# A nanobody against a NIPSNAP domain

The target was a NIPSNAP domain-containing protein from Microbacteriaceae. Its site combined helical residues, including Tyr69, Tyr73, Trp78 and Phe92, with Arg9, Tyr11 and Ile97 on strands and a loop carrying Met90 and Asp91. All structures here were computed models, and all outcomes were predictions drawn from them rather than measurements.

Target sequence: MNGAVVEIRRYIAHPGKRAELAKYMDRVVIPFVQARGVEVTASLLDQTDENAYIWIRSFQDESDRERKYEAIYQNPEWVETIAPVVSGLMDFDRAVITIASPTIE

Starting nanobody: QVQLVESGGGLVQPGRSLRLSCAASGYNISNSIMAWYRQAPGKQRELVASISDISITKYADSVKGRFTISRDNGKNTVYLQMNSLKPEDTAVYYCNVKGTDYWGQGTQVTVSS

Here is the predicted structure of the unmutated complex.
């Protein structure tokens, strides 16, 4: 039984900040999580909502997701440096996170 | 049945510290934004701090630099470390799963000489 997990994260940037958010995601956040074993399958700009940024990542199963969350989001570099920058670029209260099972493969 | 149980409140002198805990049962907090609110008598409930699933935090201006929210998903628990307490921090403190009606019953914090 493959318990693969796909996570779709839709962020709402602060007004005028989406380009800066996408740049920081591409240059800092995505490499940081990739170095810790996270597969990032997409980094996207919403063509309809000028403030919306979307990125998609996957995990082998929920246990893999939990281990990587612990390793990444408890890491001092994340907590003290990266998270404050992201918080300044987007409104996390408006984020939508979807956790899904793939239907193909 | 979802329960959030706050603990760690008490009576303390100004300048002292308290650590509040919120233990969840019947609900896995790992994917949730967790929040602490407080309510003083005759006042509206206000957000004190929140923490996202990826440890992005927010704080009310009145507590920045003094309070720290944290989470331990392995224990299904959220914490509020409250340093340099002031009489103005006196309130009932509530834990909440953001975007839901899941609230704890509250823990009293009283800061007075």
């Amino acid at each position: 039984m493959n318990g693969a997990v796909v996570e779709i994260r839709r962020y709402i940037a602060h007004p005028g900040k989406r380009a800066e958010l996408a740049k920081y995601m591409d240059r800092v956040v995505i490499p940081f999580v990739q170095a810790r074993g996270v597969e990032v399958t997409a980094s996207l700009l919403d063509q309809t909502d000028e403030n919306a940024y979307i990125w998609i990542r996957s995990f082998q199963d929920e246990s893999d997701r939990e281990r990587k969350y612990e390793a990444i989001y408890q890491n001092p570099e994340w907590v003290e440096t990266i998270a404050p920058v992201v918080s300044g670029l987007m409104d996390f209260d408006r984020a939508v996170i979807t956790i899904a099972s793939p239907t193909i493969e | 049945q979802v329960q959030l149980v706050e603990s760690g409140g008490g009576l303390v002198q100004p300048g002292r510290s308290l650590r509040l805990s919120c233990a969840a049962s019947g609900y896995n907090i790992s994917n949730s934004i967790m929040a602490w609110y407080r309510q003083a008598p005759g006042k509206q409930r206000e957000l004190v701090a929140s923490i996202s699933d990826i440890s992005i935090t927010k704080y009310a201006d009145s507590v920045k630099g003094r309070f720290t929210i944290s989470r331990d998903n392995g224990k299904n628990t959220v914490y509020l470390q409250m340093n340099s307490l002031k009489p103005e921090d006196t309130a009932v403190y509530y834990c909440n799963v953001k975007g839901t009606d899941y609230w704890g019953q509250g823990t009293q914090v009283t800061v007075s000489s």

Residues are numbered sequentially along each chain, without an antibody scheme. The nanobody's three binding loops are CDR1, CDR2 and CDR3, and each candidate was compared with the parent sequence, meaning the best design up to that point.

## CDR2 and the target's aromatic residues

Swapping in Ile54→Trp left the nanobody a far weaker predicted binder. Its Ile54, in CDR2, had nestled among the target's Arg9, Tyr69, Tyr73, Trp78 and Phe92, with a backbone hydrogen bond to Trp78. The mutant could not be placed reliably, which suggested that tryptophan's double ring was too bulky for this pocket.

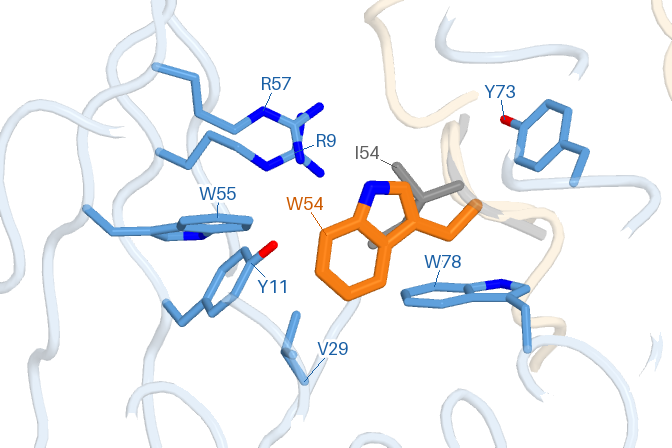
Ile54→Trp near the target's Arg9, Tyr73 and Trp78, with the old side chain gray, the new one orange and target residues blue. In every panel, a dashed line is a polar contact in that particular model; a bond that most other predictions lack is treated as absent in the text.

When Ser52→Lys was made, predicted recognition of the target deteriorated. This small CDR2 serine had rested against the target's Phe92, and with lysine the binding geometry became uncertain. A long, charged chain probably had little room there.

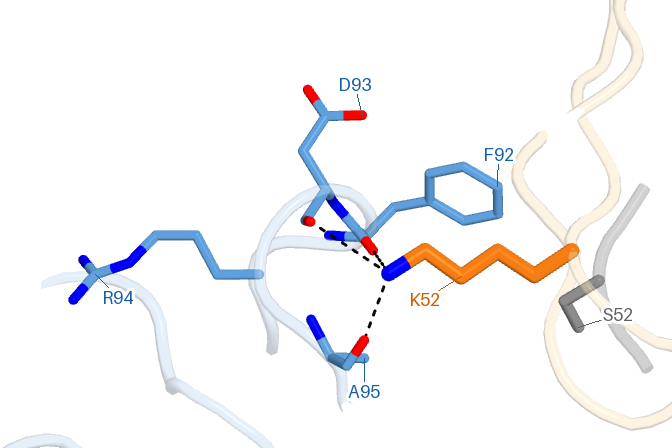
Ser52→Lys beside the target's Phe92, Asp93 and Ala95.

Asp53→Trp/Ser55→Leu/Lys58→Thr within CDR2 strongly disfavored binding in the model. The binder's Asp53 had formed a salt bridge with the target's Arg9 and touched Tyr69, although it also sat near the like-charged Glu7. Its Ser55 had hydrogen-bonded to the backbone of the target's Tyr73, and its Lys58 had paired with the target's Asp93. The replacements could form neither salt bridge, and no convincing complex emerged, but the blame could not be divided among them.

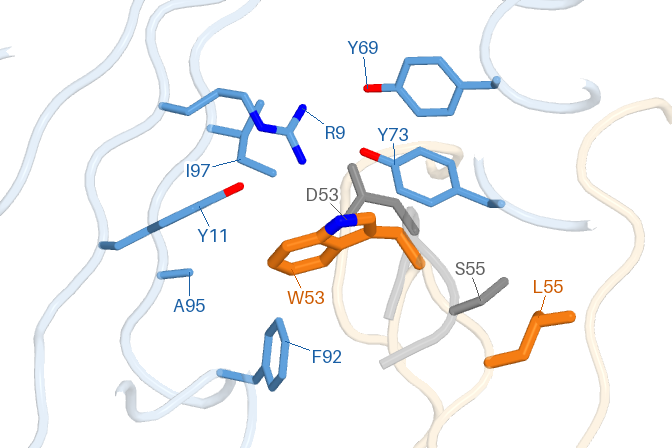
Asp53→Trp/Ser55→Leu with the target's Arg9, Tyr69 and Tyr73.

Ser52→Asp/Asp53→Asn/Ile54→Thr came out far behind the parent sequence in the predictions, without a dependable fit. Together these mutations put a charge beside the target's Phe92, neutralized the partner of its Arg9 and made the pocket residue smaller and more polar. Any of those could have hurt.

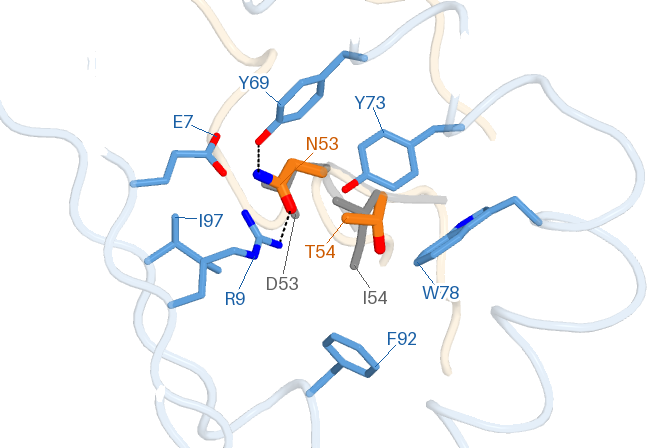
Asp53→Asn/Ile54→Thr among the target's Arg9, Tyr69, Tyr73 and Trp78.

Relative to the parent sequence, Asp53→Ala/Ser55→Arg/Ile56→Phe made a much poorer predicted binder. The nanobody's Ile56 had lain on a largely nonpolar patch formed by the target's Ala83, Val86, Ser87 and Phe92. A rigid ring may have crowded that patch, but the acid at 53 and the hydroxyl at 55 disappeared too, and the model found no clear arrangement.

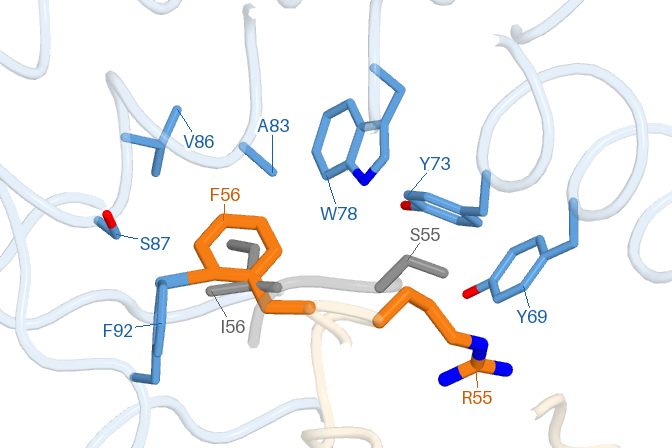
Ser55→Arg/Ile56→Phe near the target's Tyr73, Ala83, Val86 and Phe92.

The Asp53→Ser/Ile54→Pro variant was dropped, with far worse predicted binding and no settled position on the target. Serine lacks the charge that had attracted the target's Arg9. Proline restricts the backbone and has no amide hydrogen, so it may have disturbed the loop around the bond to the target's Trp78.

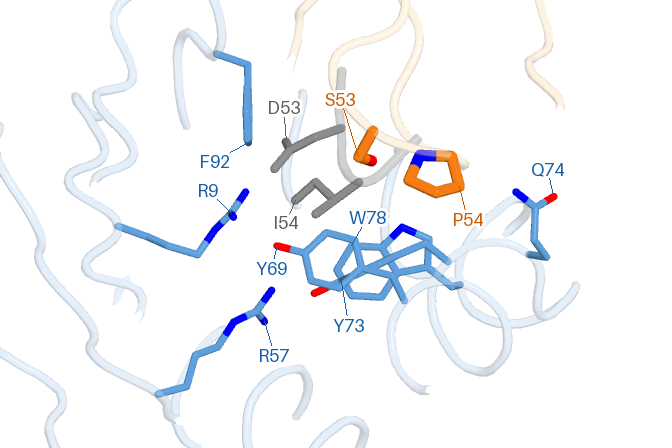
Asp53→Ser/Ile54→Pro laid onto the parent's pose, near the target's Arg9, Tyr73 and Trp78.

## Around the target's Phe92

Swapping in Ser52→Val gave a much weaker computed binder. Valine might seem a natural neighbor for the target's Phe92, yet the serine's contact gave way to an unresolved complex. Perhaps the space was too tight for a branched side chain, or the hydroxyl had helped to shape CDR2.

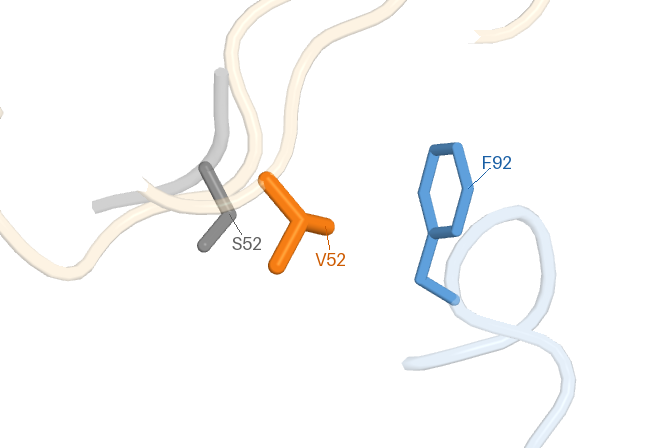
Ser52→Val next to the target's Phe92.

With Ile33→Phe/Lys58→His, predicted recognition continued about unaltered. In CDR1, Ile33 had only grazed the target's Phe92, whereas phenylalanine packed against both Phe92 and Ile97. Meanwhile the binder's His58 lost the lysine's salt bridge to the target's Asp93 and found no lasting substitute. A gain and a loss may have cancelled, and neither mutation was kept.

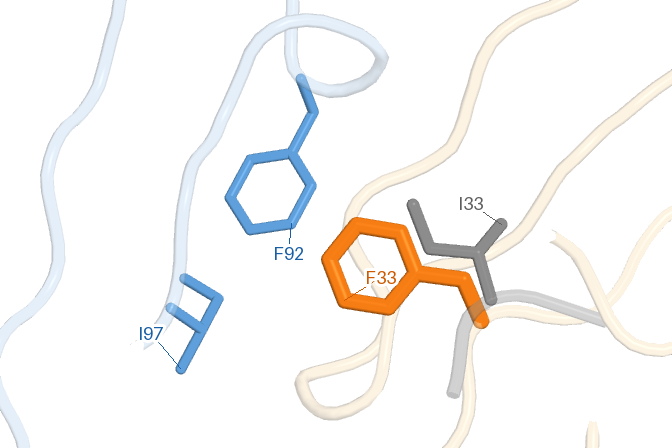
Ile33→Phe with the target's Phe92 and Ile97.

Asp53→Gly/Ile54→Arg/Ile56→Arg in CDR2 weighed heavily against predicted binding, leaving no trustworthy complex. Both isoleucines had covered hydrophobic surface, where charges are costly to bury. Placing an arginine near the target's Arg9 while removing the neighboring acid plausibly added repulsion.

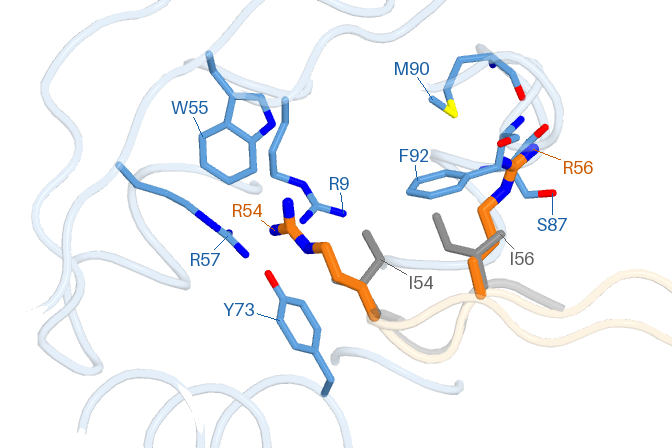
Ile54→Arg/Ile56→Arg superimposed on the parent's pose, with the target's Arg9, Tyr73, Met90 and Phe92.

When Ser52→Leu was tested, the model put it behind the parent sequence and again could not dock it convincingly. Like lysine and valine, leucine was larger than the serine facing the target's Phe92. Size alone did not explain why valine fared worst, though its branching close to the backbone may have mattered.

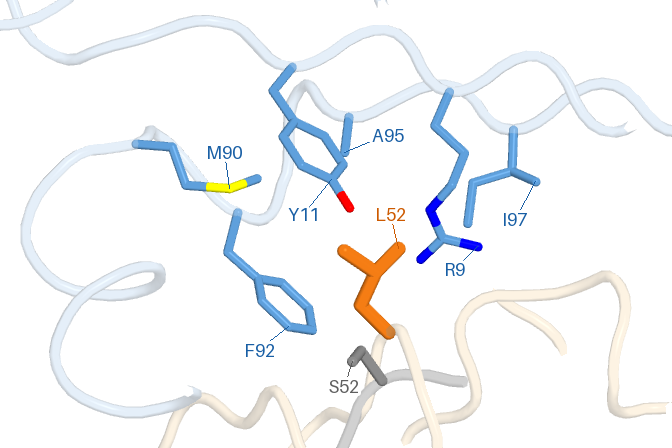
Ser52→Leu near the target's Met90, Phe92 and Ile97.

## The helical face and the flanking loops

Compared with the parent sequence, Asn31→Arg/Ser55→Gln/Ile56→Leu made a better predicted binder, and all three mutations were carried forward. In CDR1, Asn31 had hydrogen-bonded to the target's Arg65. Arginine instead formed a salt bridge with the target's Glu62 and packed against its Ile99 and Arg65, despite the latter's like charge.

The binder's Gln55 traded serine's hydrogen bond for packing on the target's Tyr73, while its Leu56 kept the target's Ala83, Val86 and Phe92 but left Ser87. The target's Phe92 also gained the binder's Ser50 and Lys58 as neighbors and lost Ile54. The interface seemed to have resettled, and no single mutation could take the credit.

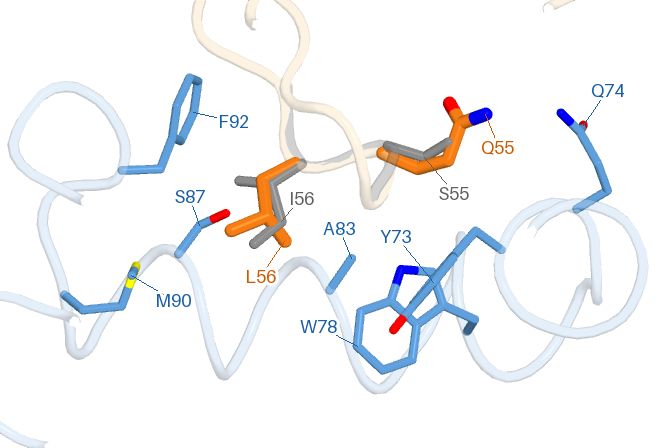
Ser55→Gln/Ile56→Leu against the target's Tyr73, Trp78, Ala83 and Phe92.

The Arg31→Gln/Gly99→Phe variant was a keeper, predicted to bind better, and became the parent sequence. The binder's Gln31 gave up the salt bridge and only brushed the target's Glu62 and Arg65, but it also removed a like-charge pairing. In CDR3, Phe99 leaned on the target's Asp93, where glycine had made no stable contact. Elsewhere, the binder's Thr57 gained a backbone hydrogen bond to the target's Ser87, and its Asp53 no longer sat close to the target's Glu7. Added packing and reduced repulsion could both have helped.

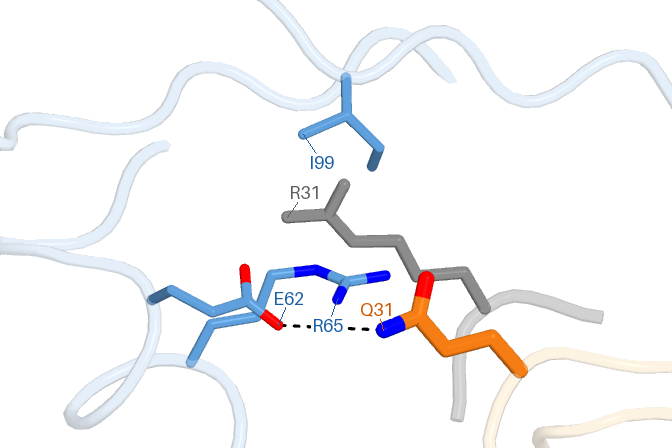
Arg31→Gln beside the target's Glu62, Arg65 and Ile99.

## The pocket beside the target's Arg9

Swapping in Ile54→Met left a weaker predicted binder. In this parent, isoleucine touched the target's Tyr69, Tyr73 and Trp78. Methionine kept Tyr73, Trp78 and the backbone hydrogen bond, but exchanged Tyr69 for Arg9. Its flexible, unbranched chain may have filled the pocket less snugly.

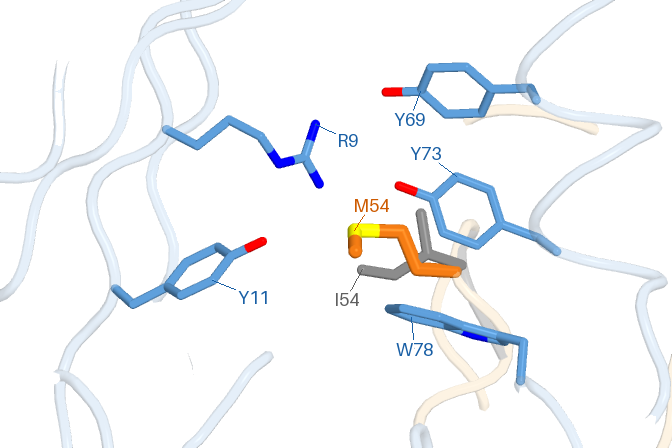
Ile54→Met among the target's Arg9, Tyr69, Tyr73 and Trp78.

Once Ile33→Val/Asp53→Pro/Gln55→Glu was made, computed recognition deteriorated sharply and the complex became ill-defined. The binder's Ile33 had by now been packing on the target's Phe92, and its Gln55 on the target's Tyr73, Trp78 and Val79, while its Asp53 only skimmed the target's Tyr69. A shorter side chain at 33, a constrained backbone at 53 and a charge against nonpolar surface at 55 were all possible causes.

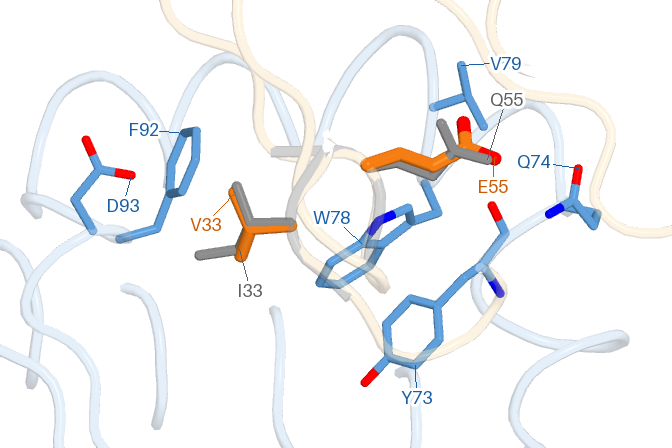
Ile33→Val/Gln55→Glu laid onto the parent's pose, with the target's Tyr73, Trp78, Val79 and Phe92.

Ile54→Phe in CDR2 strongly disfavored predicted binding. The ring lost the target's Tyr69 but reached Arg9, Tyr11 and Met90, keeping Tyr73, Trp78 and the backbone bond. The binder's Asp53 gained packing and a hydrogen bond with the target's Tyr69, and its Gln31 met the target's Arg65, but its Thr57 lost the bond to the target's Ser87. These contacts did not readily explain so large a decline, though the ring may have pushed the loop out of place.

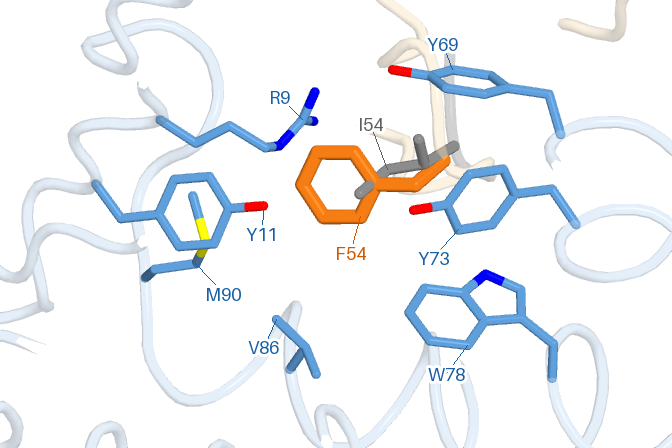
Ile54→Phe with the target's Arg9, Tyr11, Tyr73, Trp78 and Met90.

Tested alone, Asp53→Glu came out ahead of the parent sequence in the predictions and was kept. The aspartate had lost its original salt bridge and was left with a glancing contact on the target's Tyr69. Glutamate restored the pairing with the target's Arg9, probably because its extra methylene carried the same charge farther.

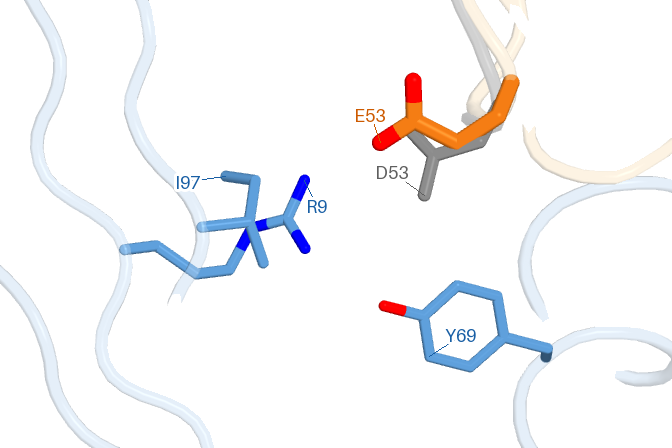
Asp53→Glu near the target's Arg9, Tyr69 and Ile97.

## What this target wants from a binder

The best design overall carried Asn31→Gln/Asp53→Glu/Ser55→Gln/Ile56→Leu/Gly99→Phe. It was predicted to bind far better than the starting nanobody, with moderate confidence in the modeled interface.

Final nanobody: QVQLVESGGGLVQPGRSLRLSCAASGYNISQSIMAWYRQAPGKQRELVASISEIQLTKYADSVKGRFTISRDNGKNTVYLQMNSLKPEDTAVYYCNVKFTDYWGQGTQVTVSS

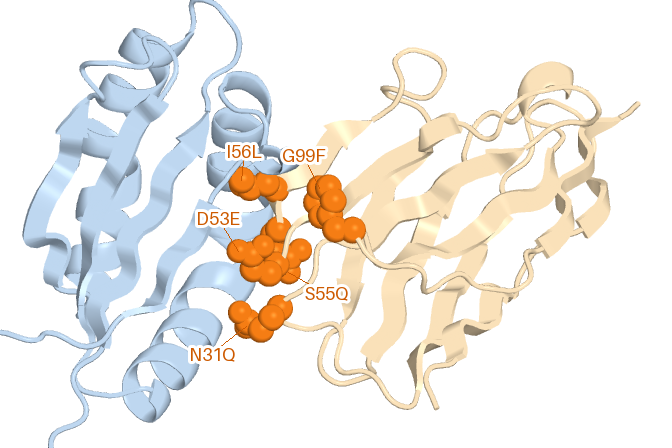
The final complex, with the target pale blue, the binder pale orange and side chains that differ from the start shown as orange spheres.

The predictions favored an interface carried mainly by CDR2. The clearest preferences, from single mutations, were a small serine at binder position 52 against the target's Phe92, a glutamate at 53 long enough to reach its Arg9, and a compact isoleucine at 54 against its Tyr73 and Trp78.

Support for the other positions came only from combined mutations and modeled contacts. The favored design laid a neutral Gln55 along the target's Tyr73, Trp78 and Val79, and an aliphatic Leu56 on its Ala83, Val86, Met90 and Phe92. The binder's Ile33 and Ser50 also flanked Phe92, and its Thr57 made a backbone hydrogen bond with the target's Ser87. At the acidic edge, the binder's Lys58 paired with the target's Asp91 and Asp93, and its Lys98 and Phe99 also engaged Asp93.

The predictions disfavored larger residues at binder position 52 and aromatic rings or methionine at 54. Combinations that removed the acid at 53 also fared badly, including those that brought prolines or arginines into CDR2, although their individual mutations were never separated.